# A nanobody against a phage head-tail connector protein

The starting design is a 114-residue nanobody that lies against a largely helical surface of a phage gp6-like head-tail connector protein from Bacillota. All structures and binding outcomes here are predictions from modelled interfaces, not measurements.

Target sequence: MKISDVTIDDLKEYAHVYHNEDDKLFTSILAAGKSYIKGYTGLSIEKMDELEDITIVLFVLSNEMYDNRTFSVQDDKVNFVVKSILDMHSINLL

Starting binder, numbered sequentially rather than by an antibody scheme: QVQLVETGGGLVQPGGSLRLSCTASGFTLSDEDVTWYRQAPGKQRELVAVITAEDDGTNYTDSVRGRFTISRDNTKNMVYLQMNSLKPEDTAVYYCNVLDLDSWGQGTQVTVSS

At the centre, binder Thr35 and Tyr37 hydrogen-bond to target Ser35, while binder Leu47 rests against target Ala32, Ser35, Tyr36 and Phe71. CDR2 faces target Ser28, and the CDR3 backbone hydrogen-bonds to target Lys38. Each round edits the binder and compares it with the reference, the best design so far.

## The binder loops and the target's charged residues

Round 1 brings p.Thr52Asp/p.Leu101Gly, and predicted affinity falls sharply. Binder Thr52 only grazes target Thr27, Ser28 and Ala31, while the backbone of Leu101 bonds to target Lys38. Glycine may loosen that stretch of CDR3, but the variant has no reliable pose to show this.

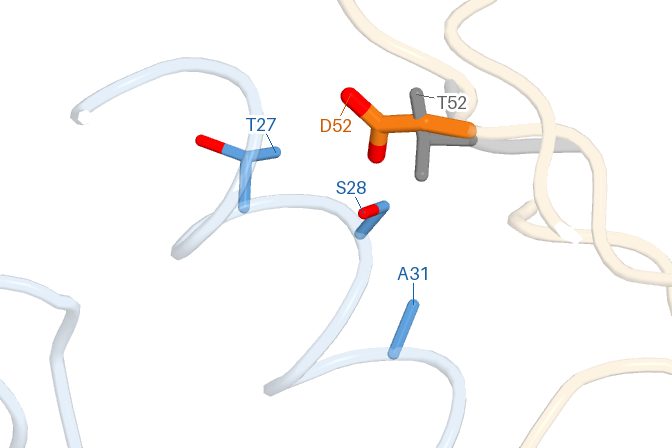
The p.Thr52Asp edit, overlaid on the reference pose by target Thr27, Ser28 and Ala31, with the old side chain gray, the new orange and target residues blue. The close-ups each come from a single predicted structure, whose polar contacts are dashed; only those that persist from model to model count as bonds in the text.

If the binder takes p.Leu99Arg/p.Asp102Asn in round 2, the complex is expected to form far less readily. Binder Leu99 lies against target Lys34 and Lys38, where arginine would add positive charge. That could outweigh removing the repulsion between binder Asp102 and target Glu46, though the new pose is uncertain.

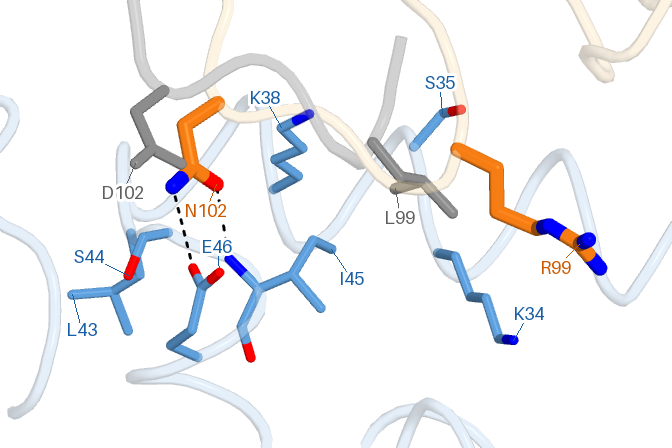
The p.Leu99Arg/p.Asp102Asn edits with target Lys34, Lys38 and Glu46.

Round 3 sets p.Asp33Leu/p.Asp55Glu against the reference, and predicted binding is far inferior. In CDR1, Asp33 contacts target Ala31; in CDR2, Asp55 just reaches target Lys24. Leucine might seem a natural neighbour for alanine, yet no dependable pose emerges, and the contacts leave the loss unexplained.

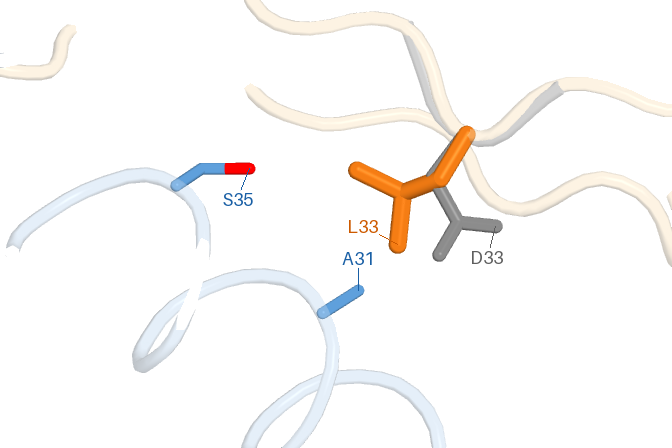
The p.Asp33Leu edit, overlaid on the reference pose by target Ala31 and Ser35.

The point about round 4, p.Asp55Ser/p.Leu99Lys, is that it greatly weakens the modelled interaction. Serine removes a negative charge near target Lys24, and lysine places a positive one by target Lys34 and Lys38. Both changes plausibly hurt, although the pose is again unresolved.

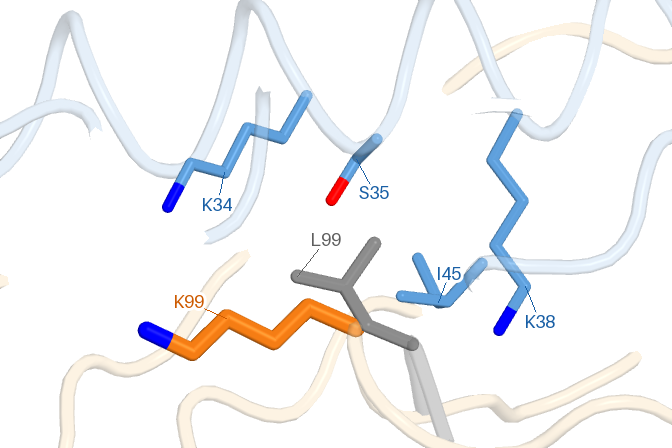
The p.Leu99Lys edit with target Lys34, Ser35, Lys38 and Ile45.

Round 5 introduces p.Asp55Glu/p.Asp102Asn, and predicted affinity improves. The longer Glu55 settles against target Lys24. Neutral Asn102 brushes target Ser44, Ile45 and Glu46 without the former charge conflict, and binder Asp62 fits closer to target Thr70. Both edits are carried into the new reference. Their success together casts suspicion on their earlier partners, Arg99 and Leu33.

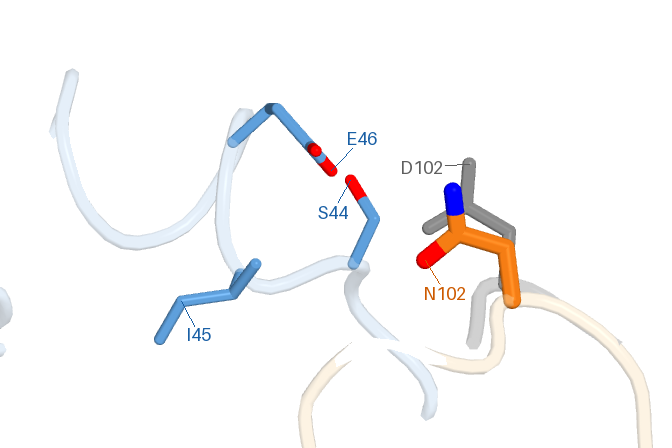
The p.Asp102Asn edit with target Ser44, Ile45 and Glu46.

## The helix face from target Ser28 to Lys38

With p.Thr52Glu/p.Leu99Phe in round 6, the complex is predicted to form less readily. Glu52 adds a hydrogen bond to target Ser28, and Phe99 keeps leucine's contacts while reaching target Ile3 and Met48. However, binder Leu47 loses target Phe71 and binder Val50 loses target Ala32. Gains at the edges may come at the centre's expense.

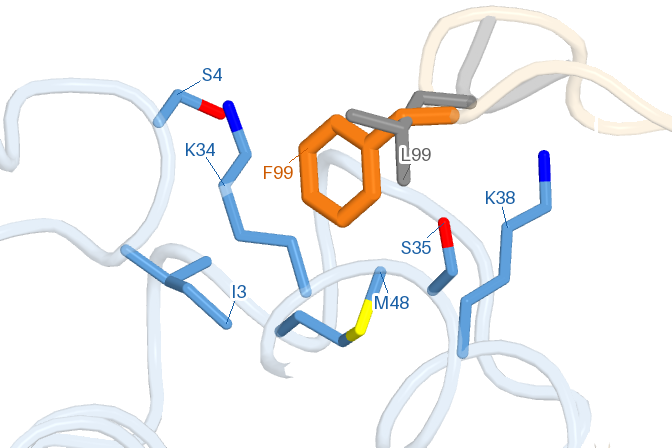
The p.Leu99Phe edit with target Ile3, Lys34, Lys38 and Met48.

Round 7 compares p.Val50Asn/p.Leu99Phe with the reference, and computed binding is about the same. Phe99 extends to target Ile45 and Met48, but Asn50 only skims target Ala31 and Ala32, which valine fitted snugly. Hydrogen bonds form elsewhere while that from binder Asn97 to target Lys38 disappears, so the changes may cancel. The reference stays.

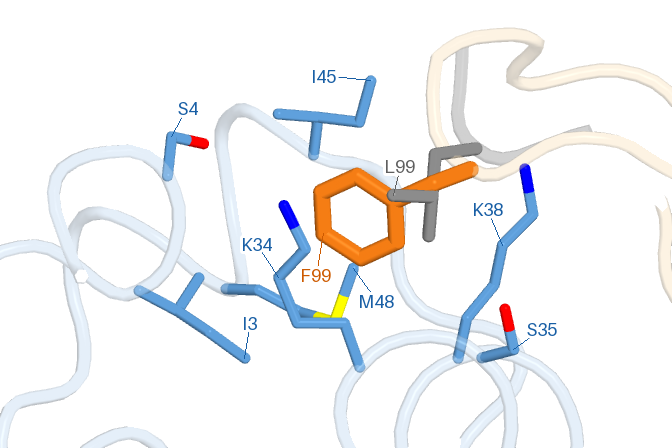
The p.Leu99Phe edit with target Lys34, Lys38, Ile45 and Met48.

In round 8, p.Val98Ile/p.Leu99Met leaves the predicted interaction essentially unchanged. Both CDR3 positions retain their backbone bonds to target Lys38, and Met99 also reaches target Ile45. These conservative hydrophobic edits appear tolerated, but neither is kept.

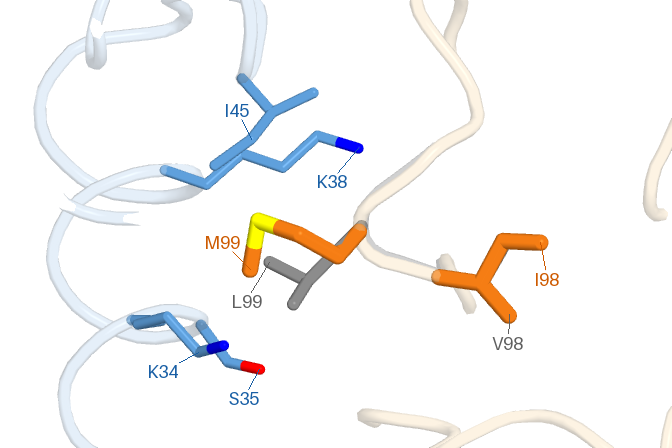
The p.Val98Ile/p.Leu99Met edits with target Lys34, Lys38 and Ile45.

Round 9 tries p.Asp33Thr/p.Val50Gly, and predicted affinity drops steeply. Binder Asp33 and Val50 both cover target Ala31, with Val50 also meeting Ala32. Glycine could leave a gap over these small residues, but without a trustworthy pose that remains an inference.

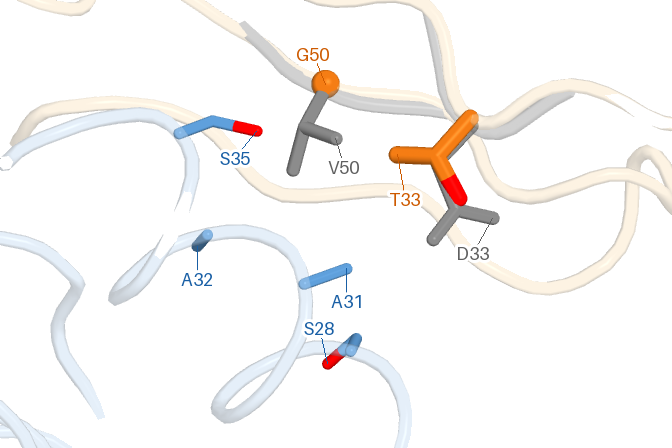
The p.Asp33Thr/p.Val50Gly edits, overlaid on the reference pose by target Ala31 and Ala32.

Given p.Thr52Glu/p.Asn59Ile in round 10, the complex is expected to form more readily. Glu52 again hydrogen-bonds to target Ser28. Where Asn59 made only glancing contact, Ile59 nestles against target Ser28 and Phe71, offering a nonpolar partner to the aromatic ring. Binder Asp62 gains a backbone bond to target Ser72, although contacts at binder Asp33, Leu47 and Val50 loosen. This variant becomes the reference.

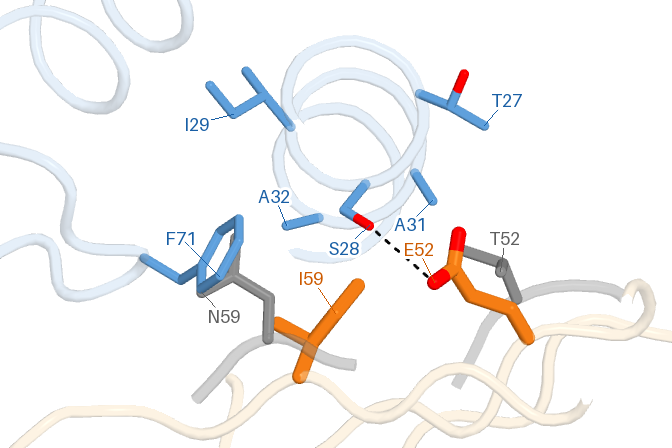
The p.Thr52Glu/p.Asn59Ile edits with target Ser28, Ala32 and Phe71.

Round 11 sets p.Val50Asn/p.Leu99Phe against this new reference, and predicted binding is inferior. Asn50 makes only faint contact, and Phe99 again reaches target Ile45 and Met48. Meanwhile, binder Arg45 and Trp104 lose contact with target Gly39 and Lys38, respectively. A pair that was neutral earlier can evidently cost something in another background.

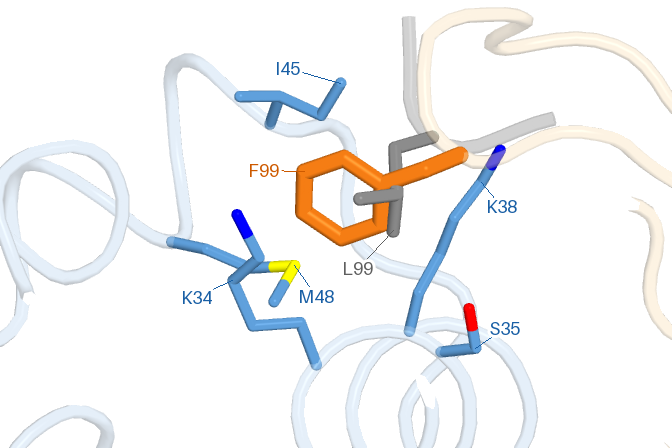
The p.Leu99Phe edit with target Lys34, Lys38, Ile45 and Met48.

Round 12, p.Thr35Gln/p.Val98Gln, severely weakens the modelled interaction. Binder Thr35 fits against target Ser35 and hydrogen-bonds to it, whereas Gln35 merely grazes target Ala31. Gln98 has no lasting target contact. Glutamine may be too long for the close fit at binder position 35, though its effect is not isolated.

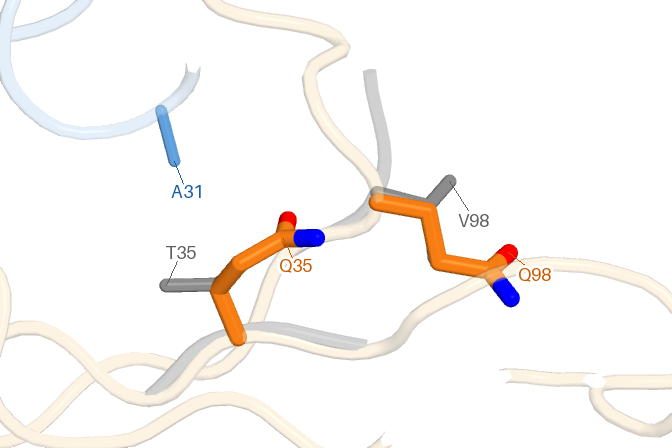
The p.Thr35Gln/p.Val98Gln edits near target Ala31, with the earlier binder overlaid on the new pose.

## The rim of the interface and target Phe71

Round 13 brings p.Glu32Tyr/p.Glu52Thr, and predicted affinity holds steady. Binder position 32 makes no persistent contact as either residue. Thr52 still touches target Ser28 but lacks glutamate's hydrogen bond. That bond therefore seems dispensable, suggesting that Ile59 mattered more in round 10. The reference is retained.

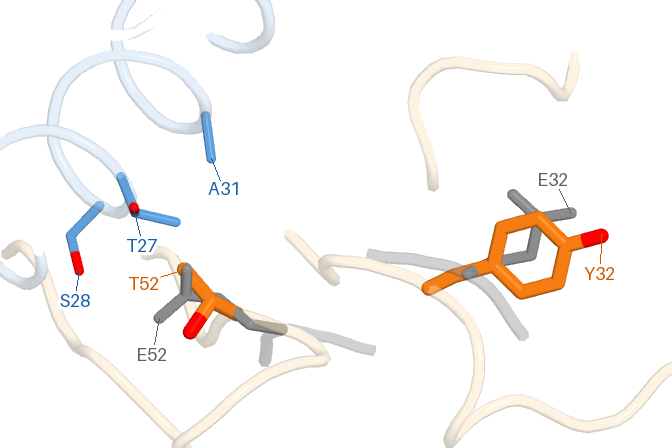
The p.Glu32Tyr/p.Glu52Thr edits with target Thr27, Ser28 and Ala31.

If the binder undergoes p.Leu99Val/p.Asp100Tyr in round 14, the complex is predicted to form much less readily. Val99 keeps the backbone bond to target Lys38 but loses leucine's side-chain contact with both target lysines. Tyr100 only brushes target Lys38 and Ile45, and the pose shifts. Valine is probably too short here, although the bulky tyrosine may share responsibility.

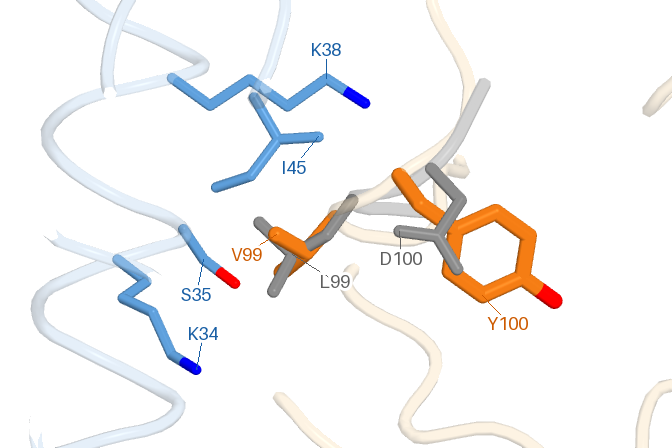
The p.Leu99Val/p.Asp100Tyr edits with target Lys34, Lys38 and Ile45.

Round 15 compares p.Ile59Leu/p.Asp100Trp with the reference, and computed binding is inferior. Leu59 keeps target Ser28 but loses Phe71, and binder Asp62 loses its bonds to target Thr70 and Ser72. Trp100 scarcely reaches target Lys38. Isoleucine's branching may suit this site better than leucine's.

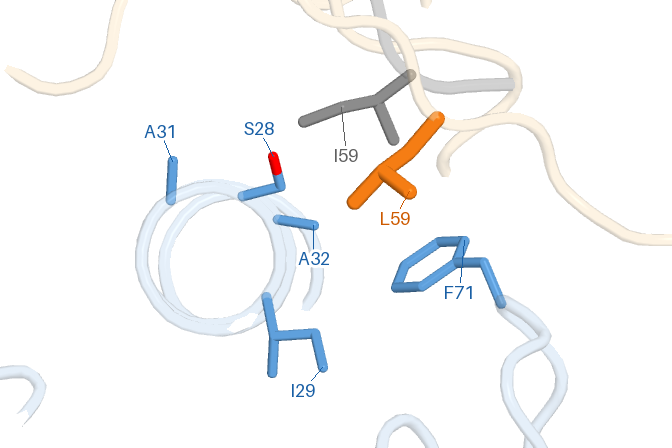
The p.Ile59Leu edit with target Ser28, Ala32 and Phe71.

The result of round 16, p.Glu52Phe/p.Asn102Ser, is a weaker predicted interaction. Phe52 trades the hydrogen bond to target Ser28 for contact with Ala31, and the shorter Ser102 retreats from target Ser44. Since Thr52 managed without that bond, the ring's bulk or the looser fit at binder position 102 is a likelier cause.

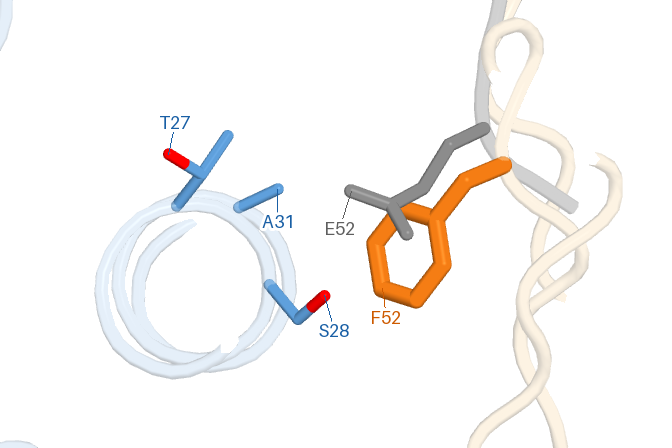
The p.Glu52Phe edit with target Thr27, Ser28 and Ala31.

Round 17 introduces p.Val50Asn/p.Glu55Phe, and predicted affinity improves. Val50 had only grazed target Ser35; Asn50 now hydrogen-bonds to it and fits against Ala31 and Ala32. Phe55 lies along target Lys24 and Thr27, plausibly using their nonpolar portions. Binder Glu52 loses its bond to target Ser28 but gains contact with Thr27. Asn50 brought no advantage alongside Phe99, so its value may depend on its partners. Both edits are kept.

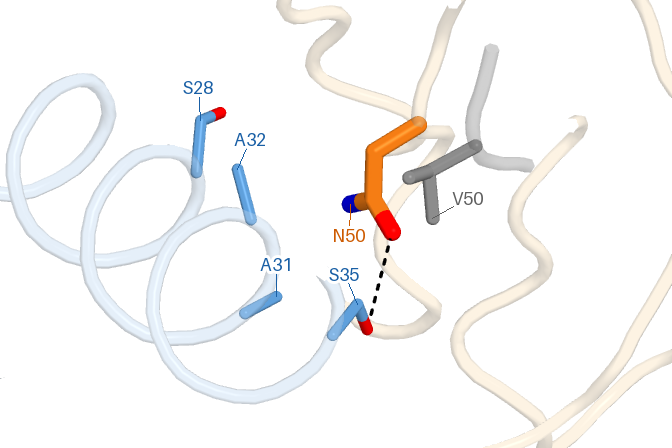
The p.Val50Asn edit with target Ala31, Ala32 and Ser35.

## The whole interface

The round 17 variant, p.Val50Asn/p.Thr52Glu/p.Asp55Phe/p.Asn59Ile/p.Asp102Asn relative to the start, is the best overall. Its interface is confidently modelled, and its predicted binding is far better than the starting design's.

Final binder: QVQLVETGGGLVQPGGSLRLSCTASGFTLSDEDVTWYRQAPGKQRELVANIEAEFDGTIYTDSVRGRFTISRDNTKNMVYLQMNSLKPEDTAVYYCNVLDLNSWGQGTQVTVSS

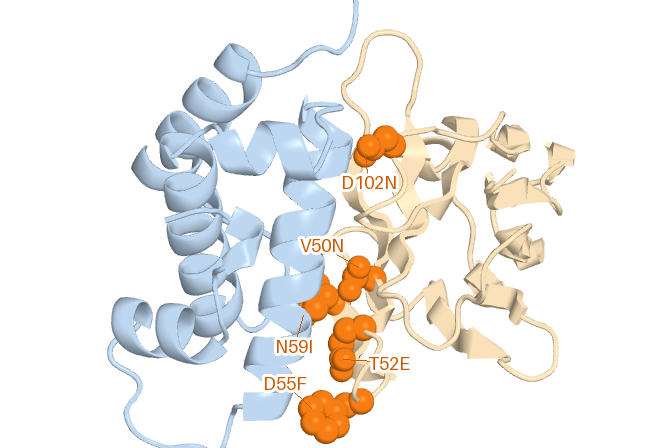
The final complex, with the target pale blue, the binder pale orange and side chains that differ from the start as orange spheres.

Because edits came in pairs, single-position preferences remain inferences. At the centre, the predictions favor compact polar partners for target Ser35, namely binder Thr35 and Asn50, supported by Tyr37 and Leu47. In CDR2, they favor isoleucine at 59 against target Phe71, phenylalanine at 55 along target Lys24 and Thr27, and glutamate or threonine at 52. Binder Asp62 supplies a hydrogen bond to target Thr70.

In CDR3, the predictions favor preserving the backbone bonds to target Lys38, with leucine or methionine at 99 and neutral asparagine at 102, near target Glu46. They count against positive charge or a short side chain at 99, where phenylalanine also brings no gain. Other edits to treat warily are glycine at 50 or 101, aromatic residues at 100, and replacement of binder Asp33 or Thr35.